A helical minibinder against a RelE/ParE family protein

The starting design is a 72-residue minibinder that lays its first two helices against a RelE/ParE family plasmid stabilization protein from Parabacteroides, with its third helix away from the interface.

Target: MRVIWQESVQCDIETAFLEGLARFGEKVAKRFFVHIWDYDSRLAAFPYMGKVECFLSGSSKEYRSLVVHNHYKLIYRVSEEEDTVYVVALWDTRRNPQDMDAGLSDDRE

Starting binder: SVSKAFGKFLVRLFSLIAEAYANMAKSLDEVKKFAGDLLKELKKAIGKDKELNKQADEAYEEALEKFKKLQQ

Modelled complex:
Amino acid sequence: MRVIWQESVQCDIETAFLEGLARFGEKVAKRFFVHIWDYDSRLAAFPYMGKVECFLSGSSKEYRSLVVHNHYKLIYRVSEEEDTVYVVALWDTRRNPQDMDAGLSDDRE
Amino acid sequence: SVSKAFGKFLVRLFSLIAEAYANMAKSLDEVKKFAGDLLKELKKAIGKDKELNKQADEAYEEALEKFKKLQQ
Repeated sequence: MRVIWQESVQCDIETAFLEGLARFGEKVAKRFFVHIWDYDSRLAAFPYMGKVECFLSGSSKEYRSLVVHNHYKLIYRVSEEEDTVYVVALWDTRRNPQDMDAGLSDDRE
Repeated sequence: SVSKAFGKFLVRLFSLIAEAYANMAKSLDEVKKFAGDLLKELKKAIGKDKELNKQADEAYEEALEKFKKLQQ
């Protein structure tokens, strides 16, 4: 299955990377990026590996999540029609889950 | 396993590294070391894909040029 990392998640990853570099140094920031990008091939092979997000049930789209690197999770959806996984957000798991739905409004097309 | 989106993301990431290191008043040698080490790790995932290897090398070189320009 094809994997597309949307602009929104690219921005989230960049923000988290720069914060990690400033706060924790080069080794942590490098491992963070390499680890997150490893999910490109994993999601291509196993698009349904993440759990369905119940806090996003009000959406017309079914979102899934994977806990990645420390306190982050990737939010994504599968389009079987397009044979494509859309990675849409990198979410900080320490935030209120209710805010997650508001942050995905742009992905609704 | 490596998509074309990966190449474009590398360009953006290396550009951000250049900006971050310039803002932290790091030396050119420090940015070369970090960006070079990261490039090595990412090339393991890229493998023998000629286009992605070219894009990764270009992203690295562009970042070094950007860093030098930001230090002017």

The site is mostly helical, with the target's Ile13, Phe17, Leu18, Leu21, Phe33 and Trp37 forming a hydrophobic surface alongside Glu14, Glu26 and Lys30. Binder helix 1 runs along it from Phe6 to Met24, and helix 2 adds Phe34, Glu41 and Leu42. All structures here are computed, and every change in binding is a prediction rather than a measurement. Each mutant is compared with the parent, the best design up to that point.

The first mutation is Leu42 to Phe, in helix 2, where the leucine rests against the target's Phe33. The mutant comes out ahead in the prediction and becomes the parent. The new ring has no consistent partner on the target, but binder Phe34 trades the target's Lys30 for Leu21, and binder Glu41 reaches Lys30. The benefit may lie in how helix 2 settles.

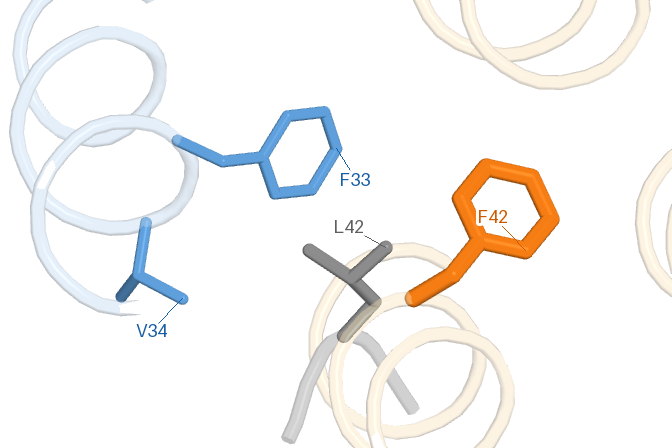
Leu42 to Phe beside target Phe33 and Val34, with the old side chain gray, the new one orange and target residues blue. Throughout, dashed lines are the polar contacts of just the one model drawn; the description keeps to bonds found in a majority of the models.

Next is Ile17 to Gly, removing a helix 1 side chain that lies on the target's Phe17. The prediction puts this mutant ahead, and the glycine is carried forward. It only grazes target Phe17, Leu18 and Leu21, while binder Phe6 gains target Trp5, Ile36 and Asp40, and a few contacts elsewhere lapse. Glycine usually costs helix stability, so perhaps losing the bulk lets the helix seat itself better.

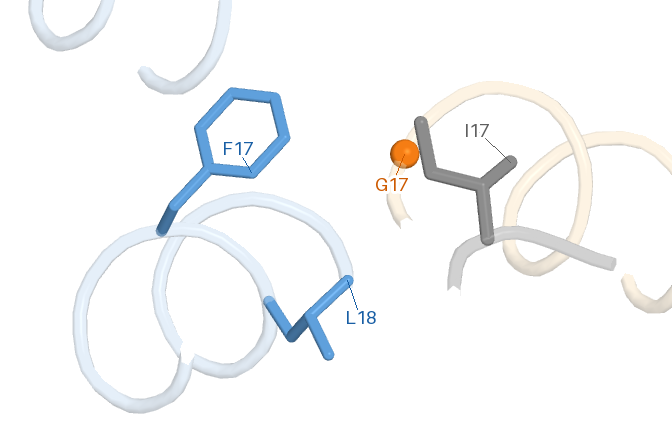
Ile17 to Gly, with target Phe17 and Leu18.

Glu61 to Lys reverses a charge in helix 3, at a position with no lasting target contact. The result is level with the parent, which stays. The lysine finds no partner either, and although binder Tyr21 loses its hydrogen bond to target Glu26, there is no evident cost.

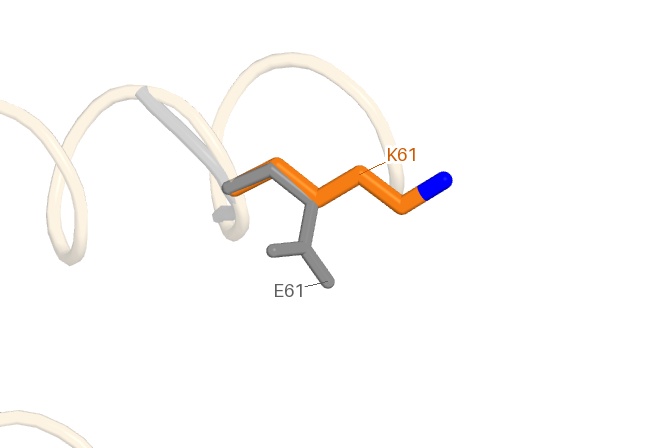
Glu61 to Lys, with no target residue near enough to draw.

Leu13 to Val shortens a side chain in the middle of helix 1 that touches the target's Ile13, Glu14, Phe17 and Phe33. This mutant falls far behind in the prediction. Valine keeps the aromatic partners but loses Ile13 and Glu14. It is probably too short to fill the space, and its β-branching suits a helix less well.

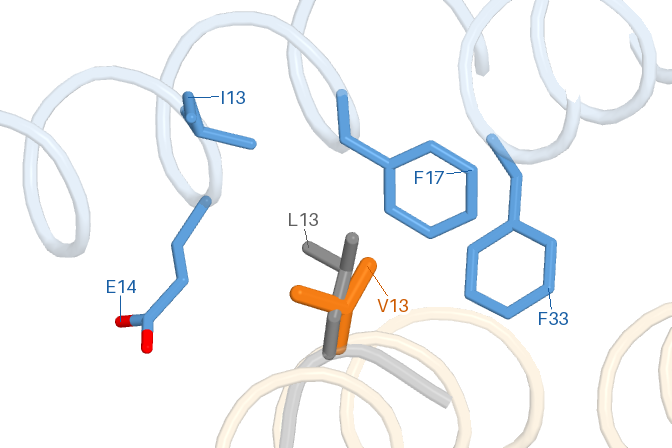
Leu13 to Val among target Ile13, Glu14, Phe17 and Phe33.

The next mutant combines Lys8 to Leu, Phe34 to Tyr and Glu61 to Lys. Of the old residues only Phe34 holds steady contacts, with target Leu21, Glu26 and Lys30. The combination comes out ahead, and all three mutations enter the parent. Tyr34 keeps only Glu26, while Leu8 and Lys61 stay off the target. Binder Glu41 regains target Lys30, but binder Asp37 loses its salt bridge to that lysine and Tyr21 its hydrogen bond. These contacts do not explain the gain, and no single mutation can be credited.

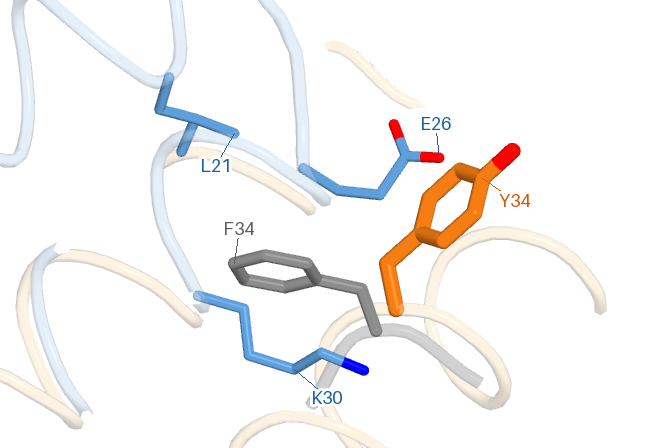
Phe34 to Tyr, with target Leu21, Glu26 and Lys30.

Phe9 to Glu replaces a helix 1 ring lying against the target's Gln10 and Ile13. Predicted binding drops far behind the parent's, and the binder can no longer be placed reliably. A carboxylate here would likely be partly buried, close to the target's own Glu14.

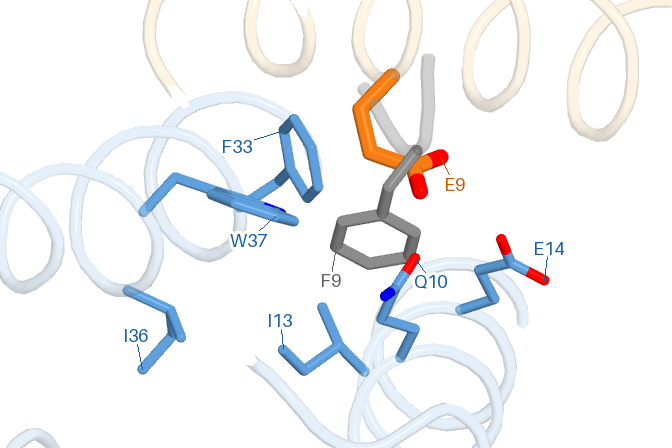
Phe9 to Glu, with target Gln10, Ile13, Glu14, Phe33 and Trp37.

Tyr34 to His changes the ring that leans on target Glu26. The mutant ends up far behind. Histidine hardly reaches Glu26, and along helix 2 Leu38 loses target Phe33 and Glu41 loses target Val34. A smaller, more polar ring seems to support this helix poorly.

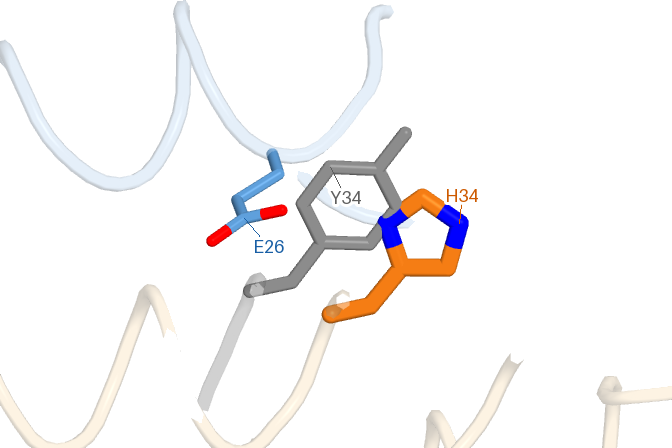
Tyr34 to His next to target Glu26.

Leu13 to Lys, Asp37 to Ser and Glu41 to Asp are made together. Leu13 sits among target Ile13, Glu14, Phe17 and Phe33, Asp37 brushes target Lys30, and Glu41 lies against Lys30, Phe33 and Val34. The prediction leaves this mutant far behind, with no trustworthy binding mode. A charge in the leucine's hydrophobic niche is the obvious suspect, though the helix 2 mutations may contribute.

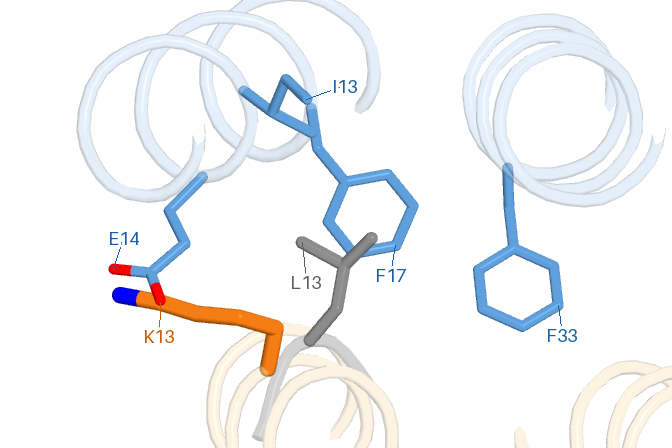
Leu13 to Lys, overlaid on the parent's pose, with target Ile13, Glu14, Phe17 and Phe33.

Phe42 to Leu restores the original residue, at a point where the phenylalanine has come to touch target Phe33. The mutant comes out ahead and is the new parent. Leucine contacts the same Phe33, so the contacts offer no explanation. Since the opposite swap helped earlier, the preference probably depends on the mutations acquired in between.

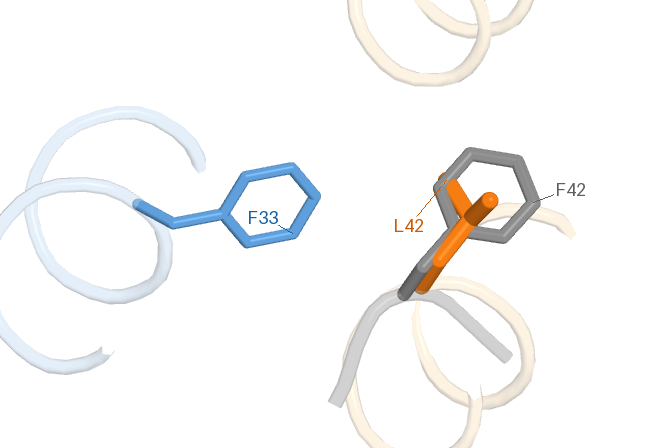
Phe42 to Leu against target Phe33.

Phe14 to Tyr adds a hydroxyl to a helix 1 ring that only skims the target's Phe33. Mutant and parent come out even, and the parent is kept. Tyrosine makes the same glancing contact, suggesting that the hydroxyl has room but nothing useful to do.

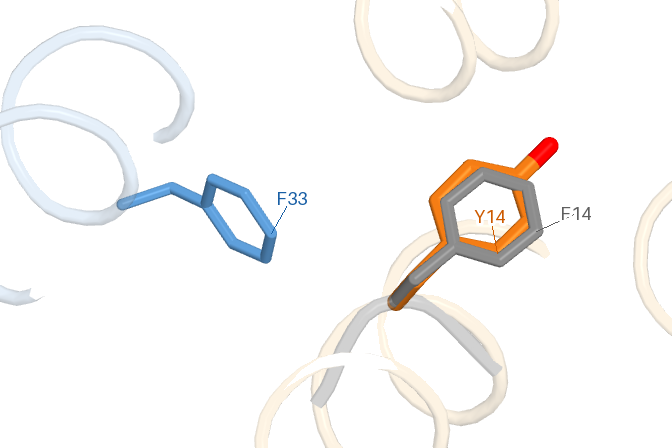
Phe14 to Tyr near target Phe33.

Another mutant carries Phe6 to Leu, Leu13 to Met and Leu42 to Phe. Phe6 is surrounded by target Trp5, Ile36, Trp37 and Asp40, Leu13 occupies its niche by target Phe17 and Phe33, and Leu42 also touches Phe33. Together the mutations put the design far behind in the prediction. Leu6 loses Trp5 and Ile36, Met13 exchanges Glu14 for Ile36, Phe42 keeps Phe33, and binder Lys44 leaves target Trp37. An underfilled pocket at position 6 is plausible, but the blame cannot be divided, and Phe42 has just ranked below leucine.

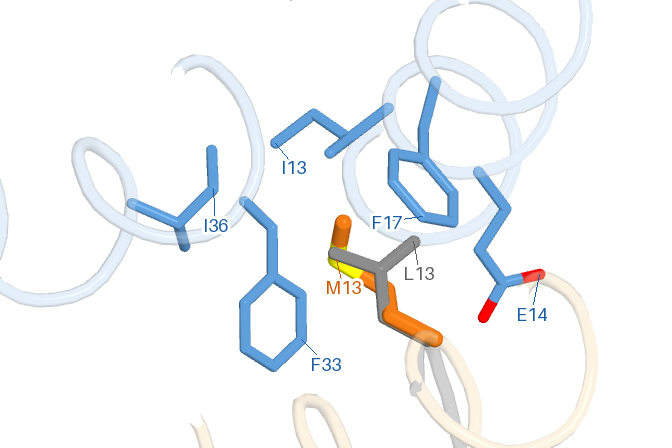
Leu13 to Met, with target Ile13, Glu14, Phe17, Phe33 and Ile36.

Phe6 to Tyr, Phe9 to Gly and Leu13 to Phe alter successive turns of helix 1, which together cover the target from Trp5 and Trp37, past Gln10 and Ile13, to Phe17. This mutant trails far behind, and its position on the target is uncertain. Removing the middle ring while enlarging its neighbors presumably spoils the fit, though none of the mutations is tested alone.

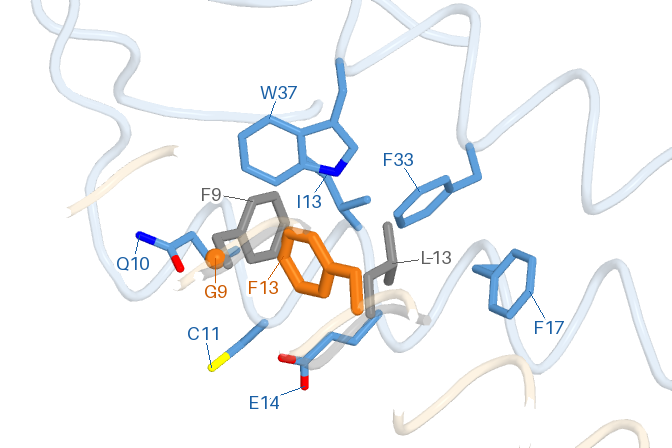
Leu13 to Phe and Phe9 to Gly, with target residues including Gln10, Ile13, Phe17, Phe33 and Trp37.

Tyr21 to Glu, late in helix 1, replaces a ring that rests on the target's Leu21 and Glu26. It comes out far behind, and no dependable complex is predicted. Glutamate would leave that leucine less covered and set one negative charge beside another, either of which could account for the loss.

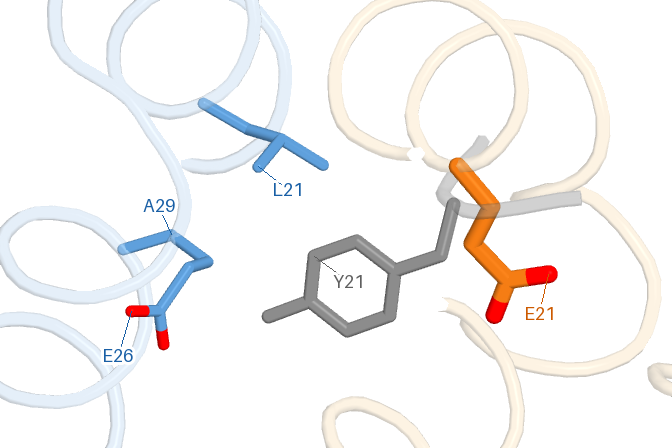
Tyr21 to Glu, overlaid on the parent's pose, with target Leu21, Glu26 and Ala29.

Arg12 to Ile exchanges a helix 1 residue that hydrogen-bonds to target Gln10 and forms a salt bridge with target Glu14. The prediction places the mutant far behind and cannot settle on how it docks. Isoleucine can make neither interaction, which suggests that this polar edge helps hold the helix in register.

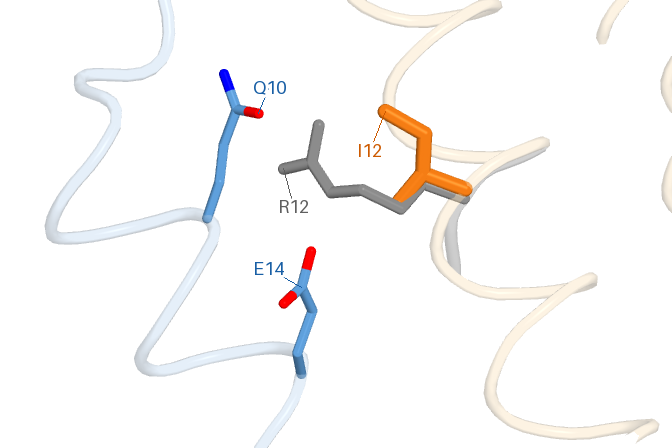
Arg12 to Ile, overlaid on the parent's pose, with target Gln10 and Glu14.

Tyr34 to Phe removes the hydroxyl from the ring beside target Glu26. The outcome is essentially a tie, so tyrosine stays. Phenylalanine touches target Leu21, Glu26, Ala29 and Lys30, and binder Asp37 recovers its salt bridge, while binder Leu10 loses target Phe33 and Glu41 loses Lys30. The hydroxyl appears dispensable, which argues against it as the source of the earlier combined gain.

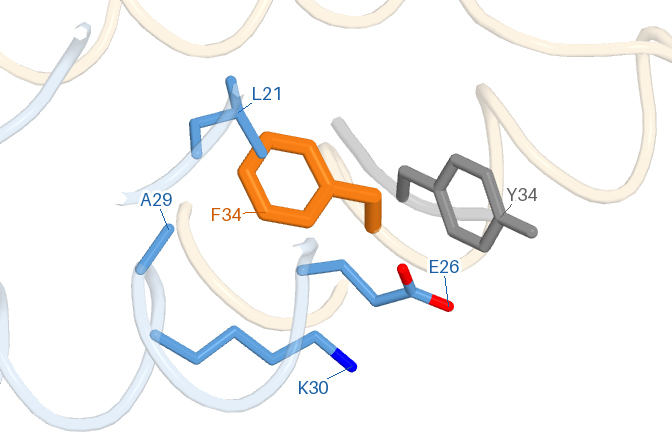
Tyr34 to Phe, with target Leu21, Glu26, Ala29 and Lys30.

Glu62 to Lys flips a helix 3 charge that has no regular contact with the target. The prediction is about unchanged, and the mutation is not kept. Lysine is no more engaged, and is probably too remote to matter.

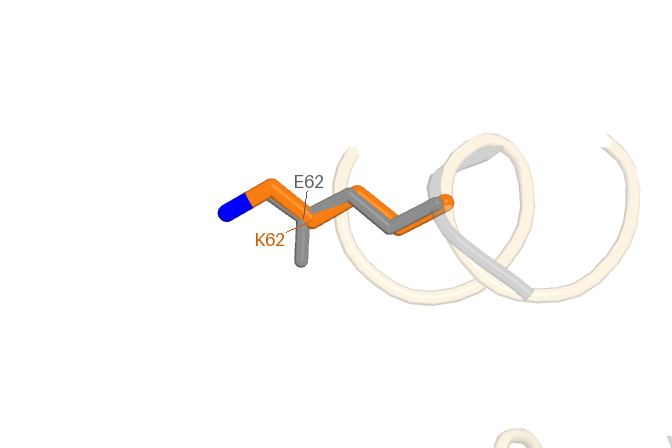
Glu62 to Lys, with no target residue in drawing range.

Phe6 to Trp, Leu16 to Met and Tyr34 to Arg come as a set. Phe6 fills the pocket by target Trp5 and Trp37, Leu16 lies on target Glu14 and Leu18, and Tyr34 meets target Glu26. The mutant lands far behind, without a credible docked structure. Tryptophan may crowd the pocket and arginine may be a poor substitute for a ring, but their effects cannot be separated.

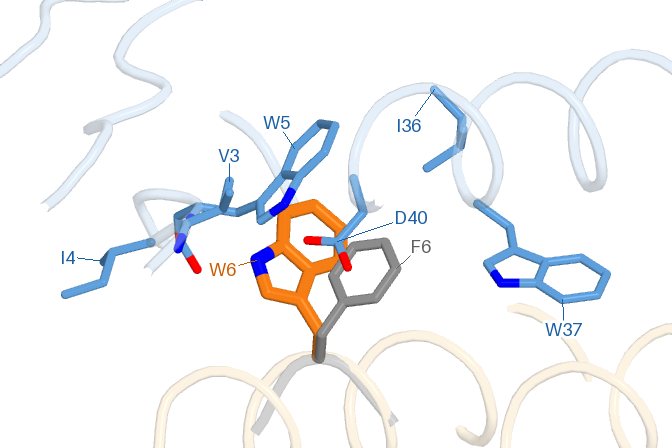
Phe6 to Trp, overlaid on the parent's pose, with target residues including Trp5, Ile36, Trp37 and Asp40.

The best design overall is the parent obtained by restoring Leu42. It differs from the start by Lys8 to Leu, Ile17 to Gly, Phe34 to Tyr and Glu61 to Lys, and comes out far ahead of it in the prediction, with a confidently modelled interface.

Final binder: SVSKAFGLFLVRLFSLGAEAYANMAKSLDEVKKYAGDLLKELKKAIGKDKELNKQADEAYKEALEKFKKLQQ

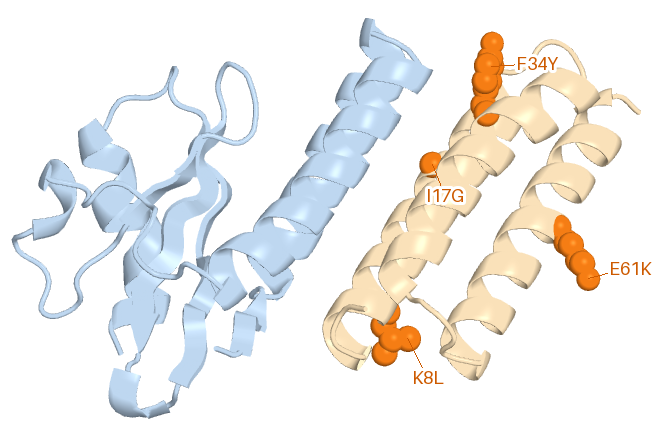
The final complex, with the target pale blue, the binder pale orange and side chains that differ from the start as orange spheres.

Against this target, the predictions favor a closely fitted hydrophobic stripe on binder helix 1, with Phe9 against target Gln10 and Ile13, Leu13 by target Phe17 and Phe33, and Tyr21 over target Leu21. Phe6 in the pocket by target Trp37 belongs to this stripe, though it was changed only in combinations. At the edge they favor Arg12, paired with target Gln10 and Glu14, and at binder position 17 glycine over isoleucine. On helix 2 they favor Phe or Tyr at position 34 and, in the final context, Leu42, in a row with Leu38 and Glu41 along target Phe33. Binder position 14 accepts Phe or Tyr, and charge reversals at 61 and 62 make little difference. What they disfavor is an acid at binder position 9 or 21, a shortened side chain at 13, histidine at 34, and a hydrophobic residue in place of Arg12.